# Nanobody mutations against a head-closure protein

The nanobody covers a patch of β-strands and neighbouring loops on a head-closure protein from unclassified Caudoviricetes. This surface includes the target's N-terminal strand and mixes hydrophobic side chains with lysine and arginine.

Target sequence: MASKIIVFTGAVAAKDFISPRLPSFATRGIVSQTFFSDEAMKTAVYPTAGTVTYTGSEDGFNYGSLDDSAVDPKTGNYKRASWQLGAIAYIKATMAGITGATHFRIVIAVSD

Starting nanobody: QVQLQESGGGLVQPGGSLRLSCAASGFTFSDYAMSWVRQAPGEGREWVSYIFQIGDYTYYADSVKGRFTIARDNVKNTLYLLMDSLKSDDTAVYYCARPADYGYYYIDDFEKFVWGQGTQVTVSS

Predicted complex (target, then binder):
Amino acid sequence: MASKIIVFTGAVAAKDFISPRLPSFATRGIVSQTFFSDEAMKTAVYPTAGTVTYTGSEDGFNYGSLDDSAVDPKTGNYKRASWQLGAIAYIKATMAGITGATHFRIVIAVSD
Amino acid sequence: QVQLQESGGGLVQPGGSLRLSCAASGFTFSDYAMSWVRQAPGEGREWVSYIFQIGDYTYYADSVKGRFTIARDNVKNTLYLLMDSLKSDDTAVYYCARPADYGYYYIDDFEKFVWGQGTQVTVSS
Repeated sequence: MASKIIVFTGAVAAKDFISPRLPSFATRGIVSQTFFSDEAMKTAVYPTAGTVTYTGSEDGFNYGSLDDSAVDPKTGNYKRASWQLGAIAYIKATMAGITGATHFRIVIAVSD
Repeated sequence: QVQLQESGGGLVQPGGSLRLSCAASGFTFSDYAMSWVRQAPGEGREWVSYIFQIGDYTYYADSVKGRFTIARDNVKNTLYLLMDSLKSDDTAVYYCARPADYGYYYIDDFEKFVWGQGTQVTVSS
């Protein structure tokens, strides 16, 4: 079984986070997300509001919905969602309206 | 200067157990996720396990899942790999590794990591 793990971290922001090009074997994806109240990401918290939306692209320019694409961070902290990726070569996480947290970590595991 | 010093390797019989340690200095250990990577004789490097800053999530290569346990002690600035049910295929130099910076990376993109010296594990058949 071939697999790769992508880690995104940083300050919460109303912006997009775009993966490197996924390896050619990547036909399935699993994502989890965690929010924190500190820069070093040591104190996990549940945000009070906001969302993370996951979209995919074959070409890096045109992004569309993944199968199970939206997660409410206050109910989705540590949440796992799974995707069938097909020909998707890029995954984008769009973070909007996060309150009650200052930093985040998103982990995407892709596999065949 | 970032320093990672592995220890605890040695010769062990198949089915045996070892605990590897990695002492970290020159950076704030608790601010970084950490990884174990191994390299068998004549082989490329193989990612083994990965742990986040507070130990809330751990990840394992399929070849070691259920047999190895990664742990960290952020008070002692030490990373551990508890290895059980060892097999001859586990014979390798084991390295402690830290991501070189924040942001995105694949955990097996070894150019994006800072490495320790390594410790030899030999499982005799």

Every structure and binding outcome here is a prediction, with no experimental measurement behind it. Numbering is sequential along each chain, not by an antibody scheme, and residues belong to the binder unless labelled as the target's. Each candidate is built on the baseline, the best design so far, and compared with it.

## Candidate 1: Y57->E

Y57, in CDR2, rests against target Y78. With Y57->E installed, the nanobody is predicted to be a far superior binder, and this becomes the baseline.

E57 forms a hydrogen bond with target S32 and a salt bridge with target R105, which already pairs with binder D56. A carboxylate that engages both a hydroxyl and an arginine probably suits this spot better than an aromatic ring.

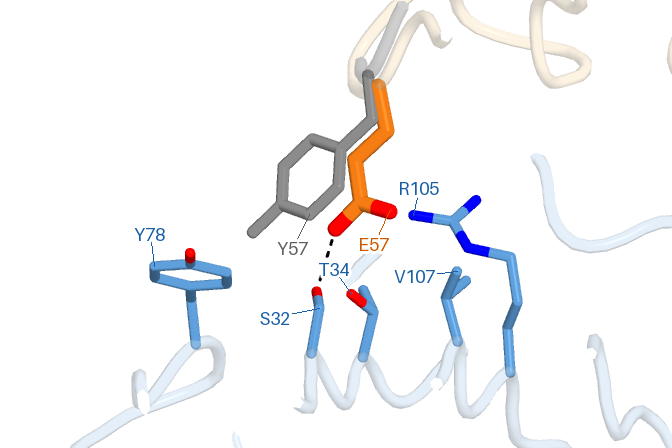
Y57->E beside target S32, Y78 and R105, with the old side chain gray, the new one orange and target residues blue. Each close-up shows one of several predicted models, with close polar atoms joined by dashes; the description keeps to bonds found in a majority of the models.

## Candidate 2: S30->M and Y106->A

S30, in CDR1, hydrogen-bonds to target K42. Y106, in CDR3, lies against target K4, I6, P20 and P23 and hydrogen-bonds to the backbone of target R21. In predicted binding, the advantage goes to the baseline by a wide margin.

The candidate cannot be placed reliably on the target. Removing a ring with so many partners is the likelier cause, though the two mutations are not separated.

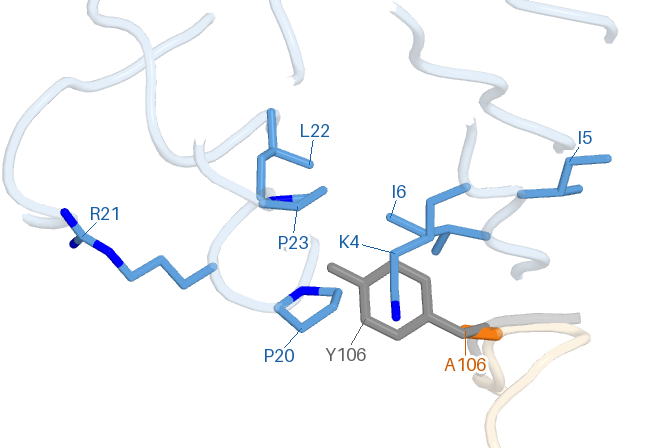
Y106->A among target K4, I6, P20, R21 and P23.

## Candidate 3: I54->P and Y102->Q

I54, in CDR2, leans on target K42, while Y102, in CDR3, only grazes target T9. This pair underperforms the baseline in the prediction and is dropped.

P54 makes only faint contact with target M41, K42 and R105, and Q102 stays marginal at target T9. Lost packing or proline's constraint on the loop could explain the result, but a cost from Q102 remains possible.

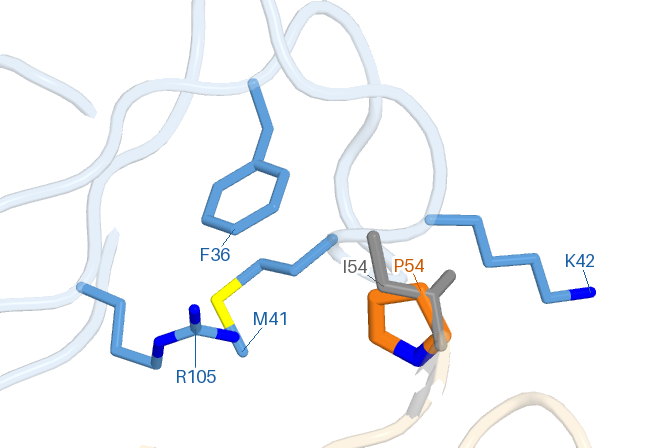
I54->P near target M41, K42 and R105.

## Candidate 4: E57->R

E57 holds target S32 by a hydrogen bond and target R105 by a salt bridge. The computed consequence of E57->R for complex formation is a loss, so glutamate stays.

R57 keeps a hydrogen bond to target S32 and reaches target Y78, while binder Y102 gains contact with target M41. These apparently do not make up for replacing the salt bridge with two neighbouring positive charges.

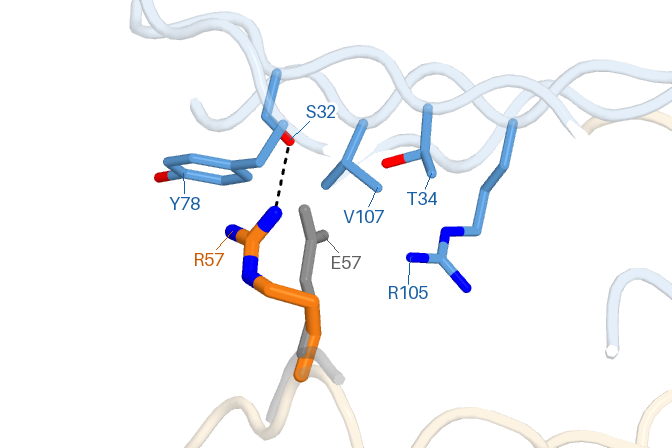
E57->R with target S32, Y78 and R105.

## Candidate 5: D56->L and Y106->R

D56, in CDR2, pairs with target R105, and Y106 spans the target's N-terminal strand and the loop around its P20. With both mutations installed, the nanobody is expected to be a far inferior binder, and neither is kept.

No dependable bound arrangement emerges. Leucine cannot form the salt bridge, and arginine would put positive charge near target K4, so either mutation could be responsible.

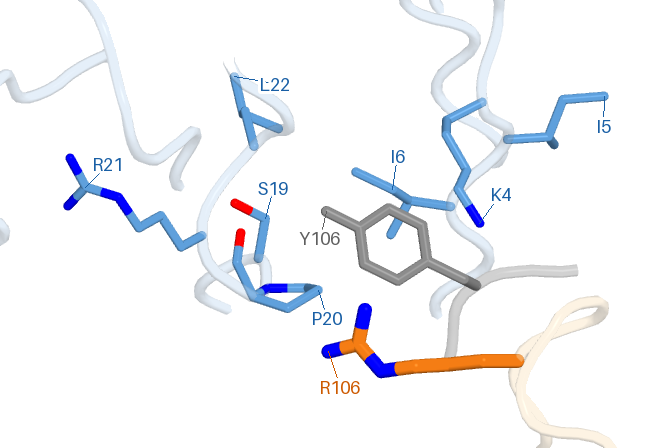
Y106->R, overlaid on the baseline's pose, near target K4, I6, P20 and R21.

## Candidate 6: E57->I

Isoleucine puts a branched hydrocarbon where E57 bonds to target S32 and R105. The modelled comparison strongly favors the baseline.

I57 hardly reaches either partner. Arginine at least keeps a hydrogen bond to the serine, whereas isoleucine and tyrosine make neither bond. This position seems to reward polar bonding, especially from an acid.

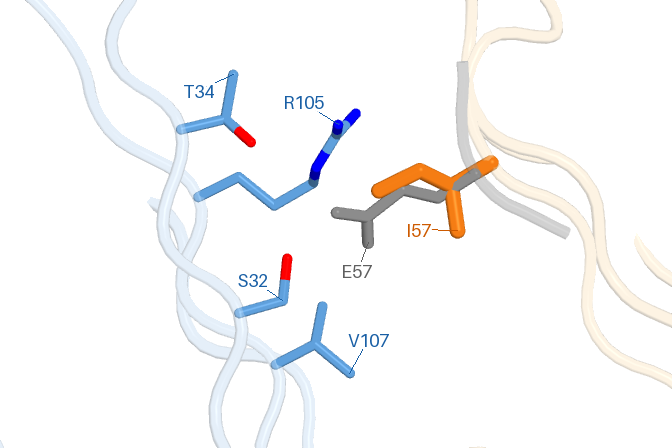
E57->I beside target S32, T34 and R105.

## Candidate 7: D31->Q

D31, in CDR1, sits against target A40 and forms a salt bridge with target K42. D31->Q falls far short of the baseline in predicted binding and is set aside.

The complex is too uncertain for its contacts to explain this. Glutamine both removes the charge and lengthens the side chain, and the extra length may fit poorly against this target loop.

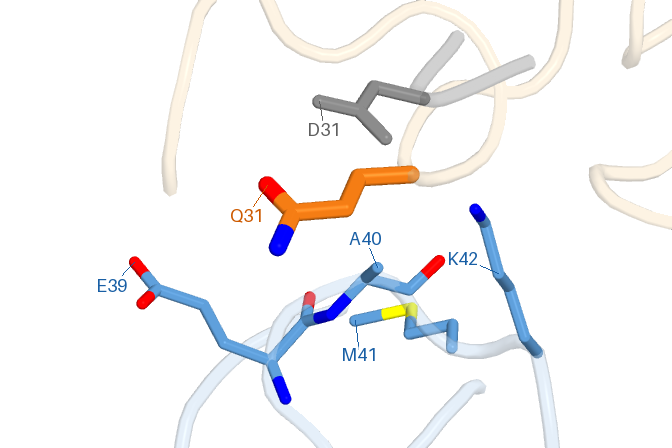
D31->Q next to target A40 and K42.

## Candidate 8: I54->E and Y105->V

I54 contacts target K42. Y105, in CDR3, lies against target V7 and shares a backbone hydrogen bond with it. The predicted effect on complex formation is a large loss, and the baseline stands.

E54 still rests on target K42 but forms no salt bridge. V105 only skims target I5, I6 and V7, and binder G103 loses its backbone bond to target T9. The pairing of CDR3 with the target strand appears to loosen, though this candidate alone cannot show which mutation is responsible.

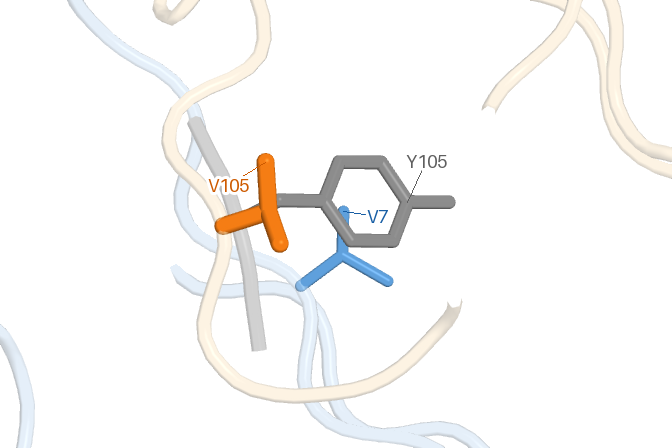
Y105->V beside target V7.

## Candidate 9: I54->P and I107->L

I54 leans on target K42, and I107, in CDR3, meets target I5 through both packing and a backbone hydrogen bond. With these mutations in place, the nanobody is predicted to be an inferior binder, so both isoleucines stay.

L107 preserves those interactions and adds target V7, and binder Y102 gains contact with target M41. P54 loses the packing on target K42. Both candidates carrying P54 fall behind, which casts suspicion on proline without isolating it.

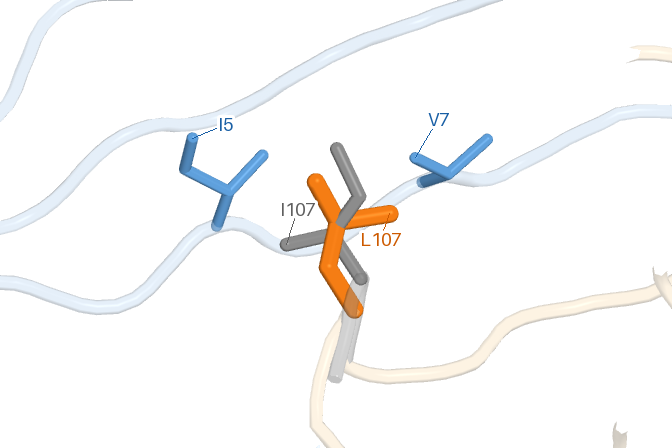
I107->L with target I5 and V7.

## Candidate 10: Y105->V

Y105, with its packing and backbone bond to target V7, now changes alone. Against the baseline, computed binding is roughly a tie, and tyrosine is retained.

V105 gives up the packing but keeps the backbone bond, suggesting that the main chain matters more here than the ring. The large loss in candidate 8 therefore points to I54->E, alone or in combination with valine.

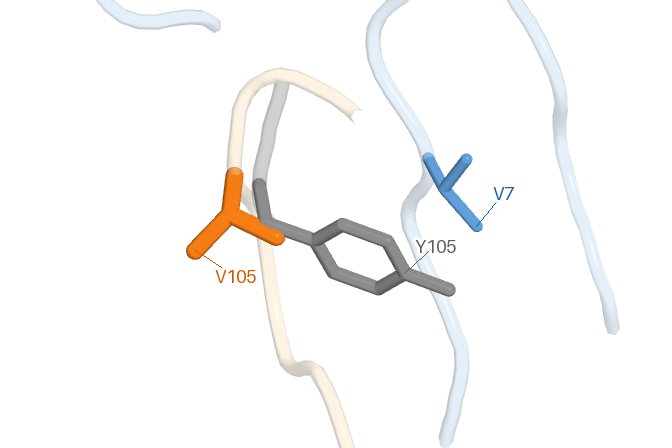
Y105->V as a single mutation, facing target V7.

## Candidate 11: Y102->H and G103->K

In CDR3, Y102 brushes target T9, while the G103 backbone hydrogen-bonds to both the backbone and side chain of that threonine. The modelled consequence for binding is a gain, and both mutations enter the baseline.

H102 remains peripheral, K103 keeps only the bond between backbones, and binder E57 picks up contact with target Y78. These contacts do not clearly explain the gain. Replacing flexible glycine may steady the strand pairing, but neither mutation can be credited alone.

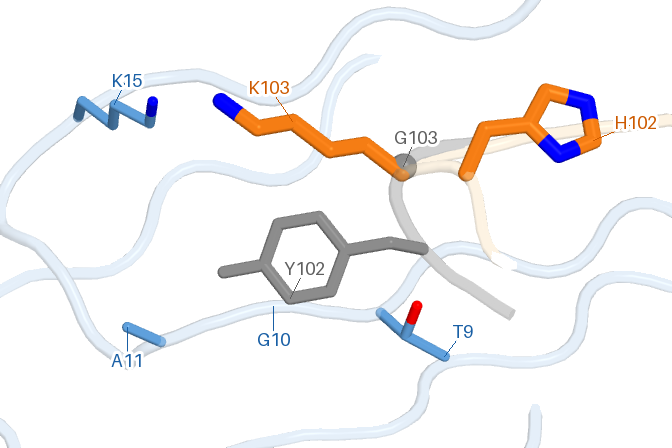
Y102->H and G103->K near target T9, G10, A11 and K15.

## Candidate 12: Q53->L and I107->W

Q53, in CDR2, hydrogen-bonds to the backbone of target A40, and I107 pairs with and packs against target I5. Carrying both mutations, the nanobody is predicted to bind far more weakly, and the baseline is unchanged.

Its position on the target is unresolved. Leucine cannot supply glutamine's side-chain hydrogen bond, and tryptophan may be too bulky beside the strand. Either or both could matter.

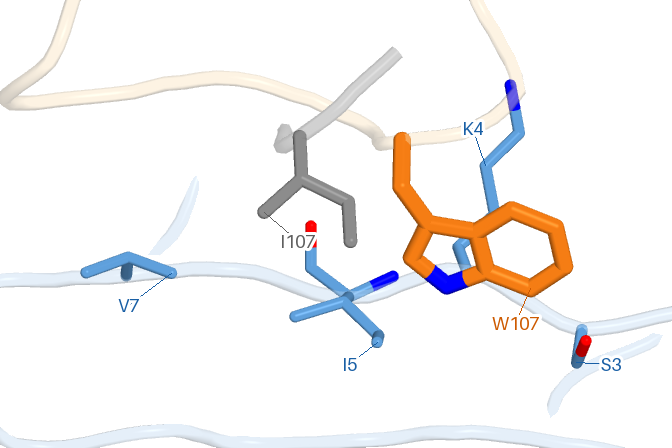
I107->W alongside target S3, K4, I5 and V7.

## Candidate 13: Y104->M

Y104, in CDR3, nestles against target F8 and P20. In predicted binding, the advantage goes to Y104->M, which is carried forward.

M104 keeps both partners and adds target S19, while binder E57 loses its contact with target Y78. A flexible hydrophobic chain may follow the surface between strand and loop more closely than a rigid ring.

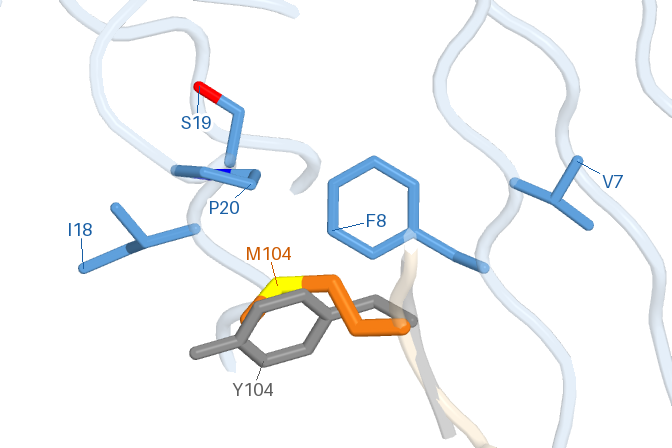
Y104->M among target F8, S19 and P20.

## Candidate 14: Y106->E and I107->Y

In this baseline, Y106 contacts target K4, I6 and P20 and bonds to the backbone of target R21, while I107 pairs with target I5. The double mutation is computed to underperform the baseline severely and is dropped.

No trustworthy binding geometry results. Glutamate would bring charge to a largely nonpolar patch, and tyrosine may crowd position 107. Every candidate that replaces Y106 fares much worse, although each carries a second mutation.

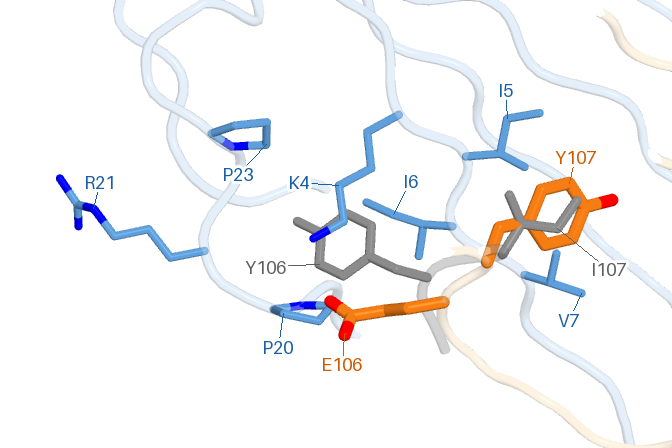
Y106->E and I107->Y with target K4, I5, I6, P20 and R21.

## Candidate 15: D31->N

Asparagine is a neutral counterpart of D31, which touches target A40 and pairs with the charge of target K42. The expected effect on complex formation is essentially no difference, so aspartate stays.

N31 keeps the contact with target A40 and hydrogen-bonds to target K42, while framework D62 loses its hydrogen bond to target S3. Set beside D31->Q, made on an earlier baseline, this suggests that length matters more here than charge.

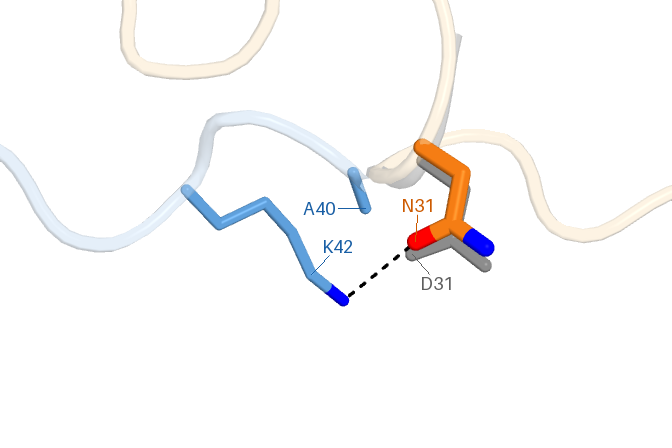
D31->N beside target A40 and K42.

## Candidate 16: S30->N

S30 makes only glancing contact with target K42 in this baseline. With S30->N installed, the nanobody is predicted to be an about equivalent binder, and serine is kept.

N30 settles against target K42. The added contact probably contributes little because it involves a flexible lysine at the rim of the interface.

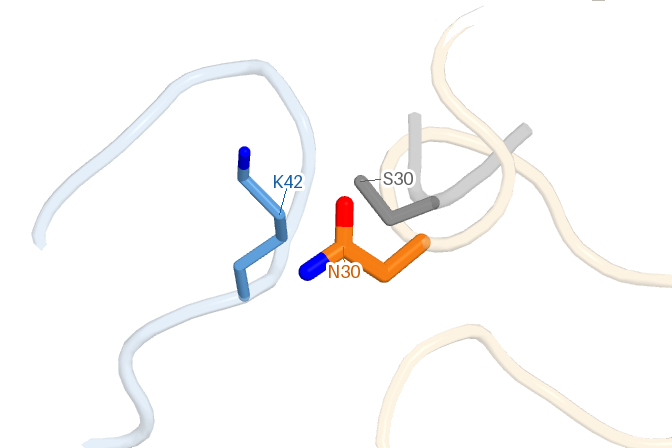
S30->N next to target K42.

## Candidate 17: F52->Y

F52, in CDR2, presses against target V7, R105 and V107, and tyrosine adds a hydroxyl to its ring. Modelled binding overwhelmingly favors the baseline, which keeps F52.

The candidate has no reliable placement, so the reason is uncertain. The ring may occupy a snug, mostly nonpolar site with neither room nor a bonding partner for a hydroxyl.

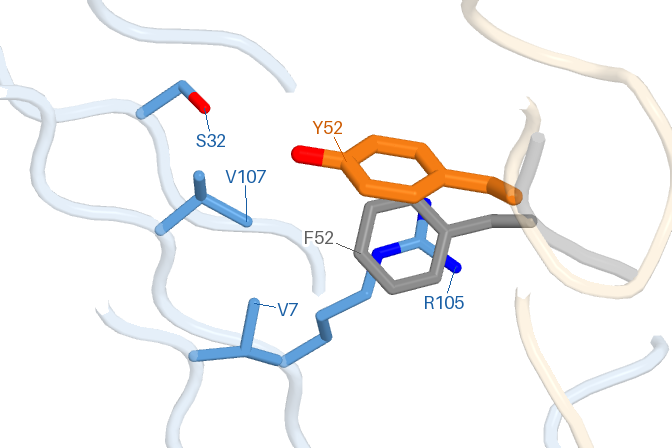
F52->Y among target V7, S32, R105 and V107.

## The design with Y57->E, Y102->H, G103->K and Y104->M

Candidate 13 is the best design overall. It is predicted to bind far better than the start, and its interface is modelled with confidence.

Final nanobody: QVQLQESGGGLVQPGGSLRLSCAASGFTFSDYAMSWVRQAPGEGREWVSYIFQIGDETYYADSVKGRFTIARDNVKNTLYLLMDSLKSDDTAVYYCARPADHKMYYIDDFEKFVWGQGTQVTVSS

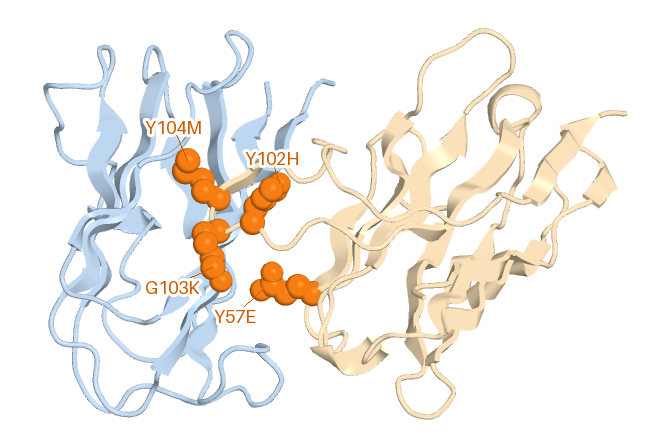
The final complex, with the target pale blue, the binder pale orange and side chains that differ from the start as orange spheres.

## What this target wants from a binder

The predictions favor a CDR3 that pairs with the target's N-terminal strand, through backbone bonds from binder 103, 105 and 107 to target T9, V7 and I5. Position 105 accepts tyrosine or valine, 104 prefers methionine to tyrosine, and H102 with K103 helps as a pair. Aromatic Y106 and an aliphatic residue at 107 look worth keeping, on the evidence of double mutations. D108, never varied, pairs with target K4.

In CDR2, the favored arrangement is phenylalanine at 52 against the target's valines, acids at 56 and 57 facing target R105, and Q53 and I54 along the target's A40 to K42 loop. Position 31 suits a short polar residue, aspartate or asparagine.

The predictions disfavor tyrosine at 52, glutamine at 31, and basic or hydrophobic residues at 57. Less directly, they argue against proline or glutamate at 54 and large aromatics at 107.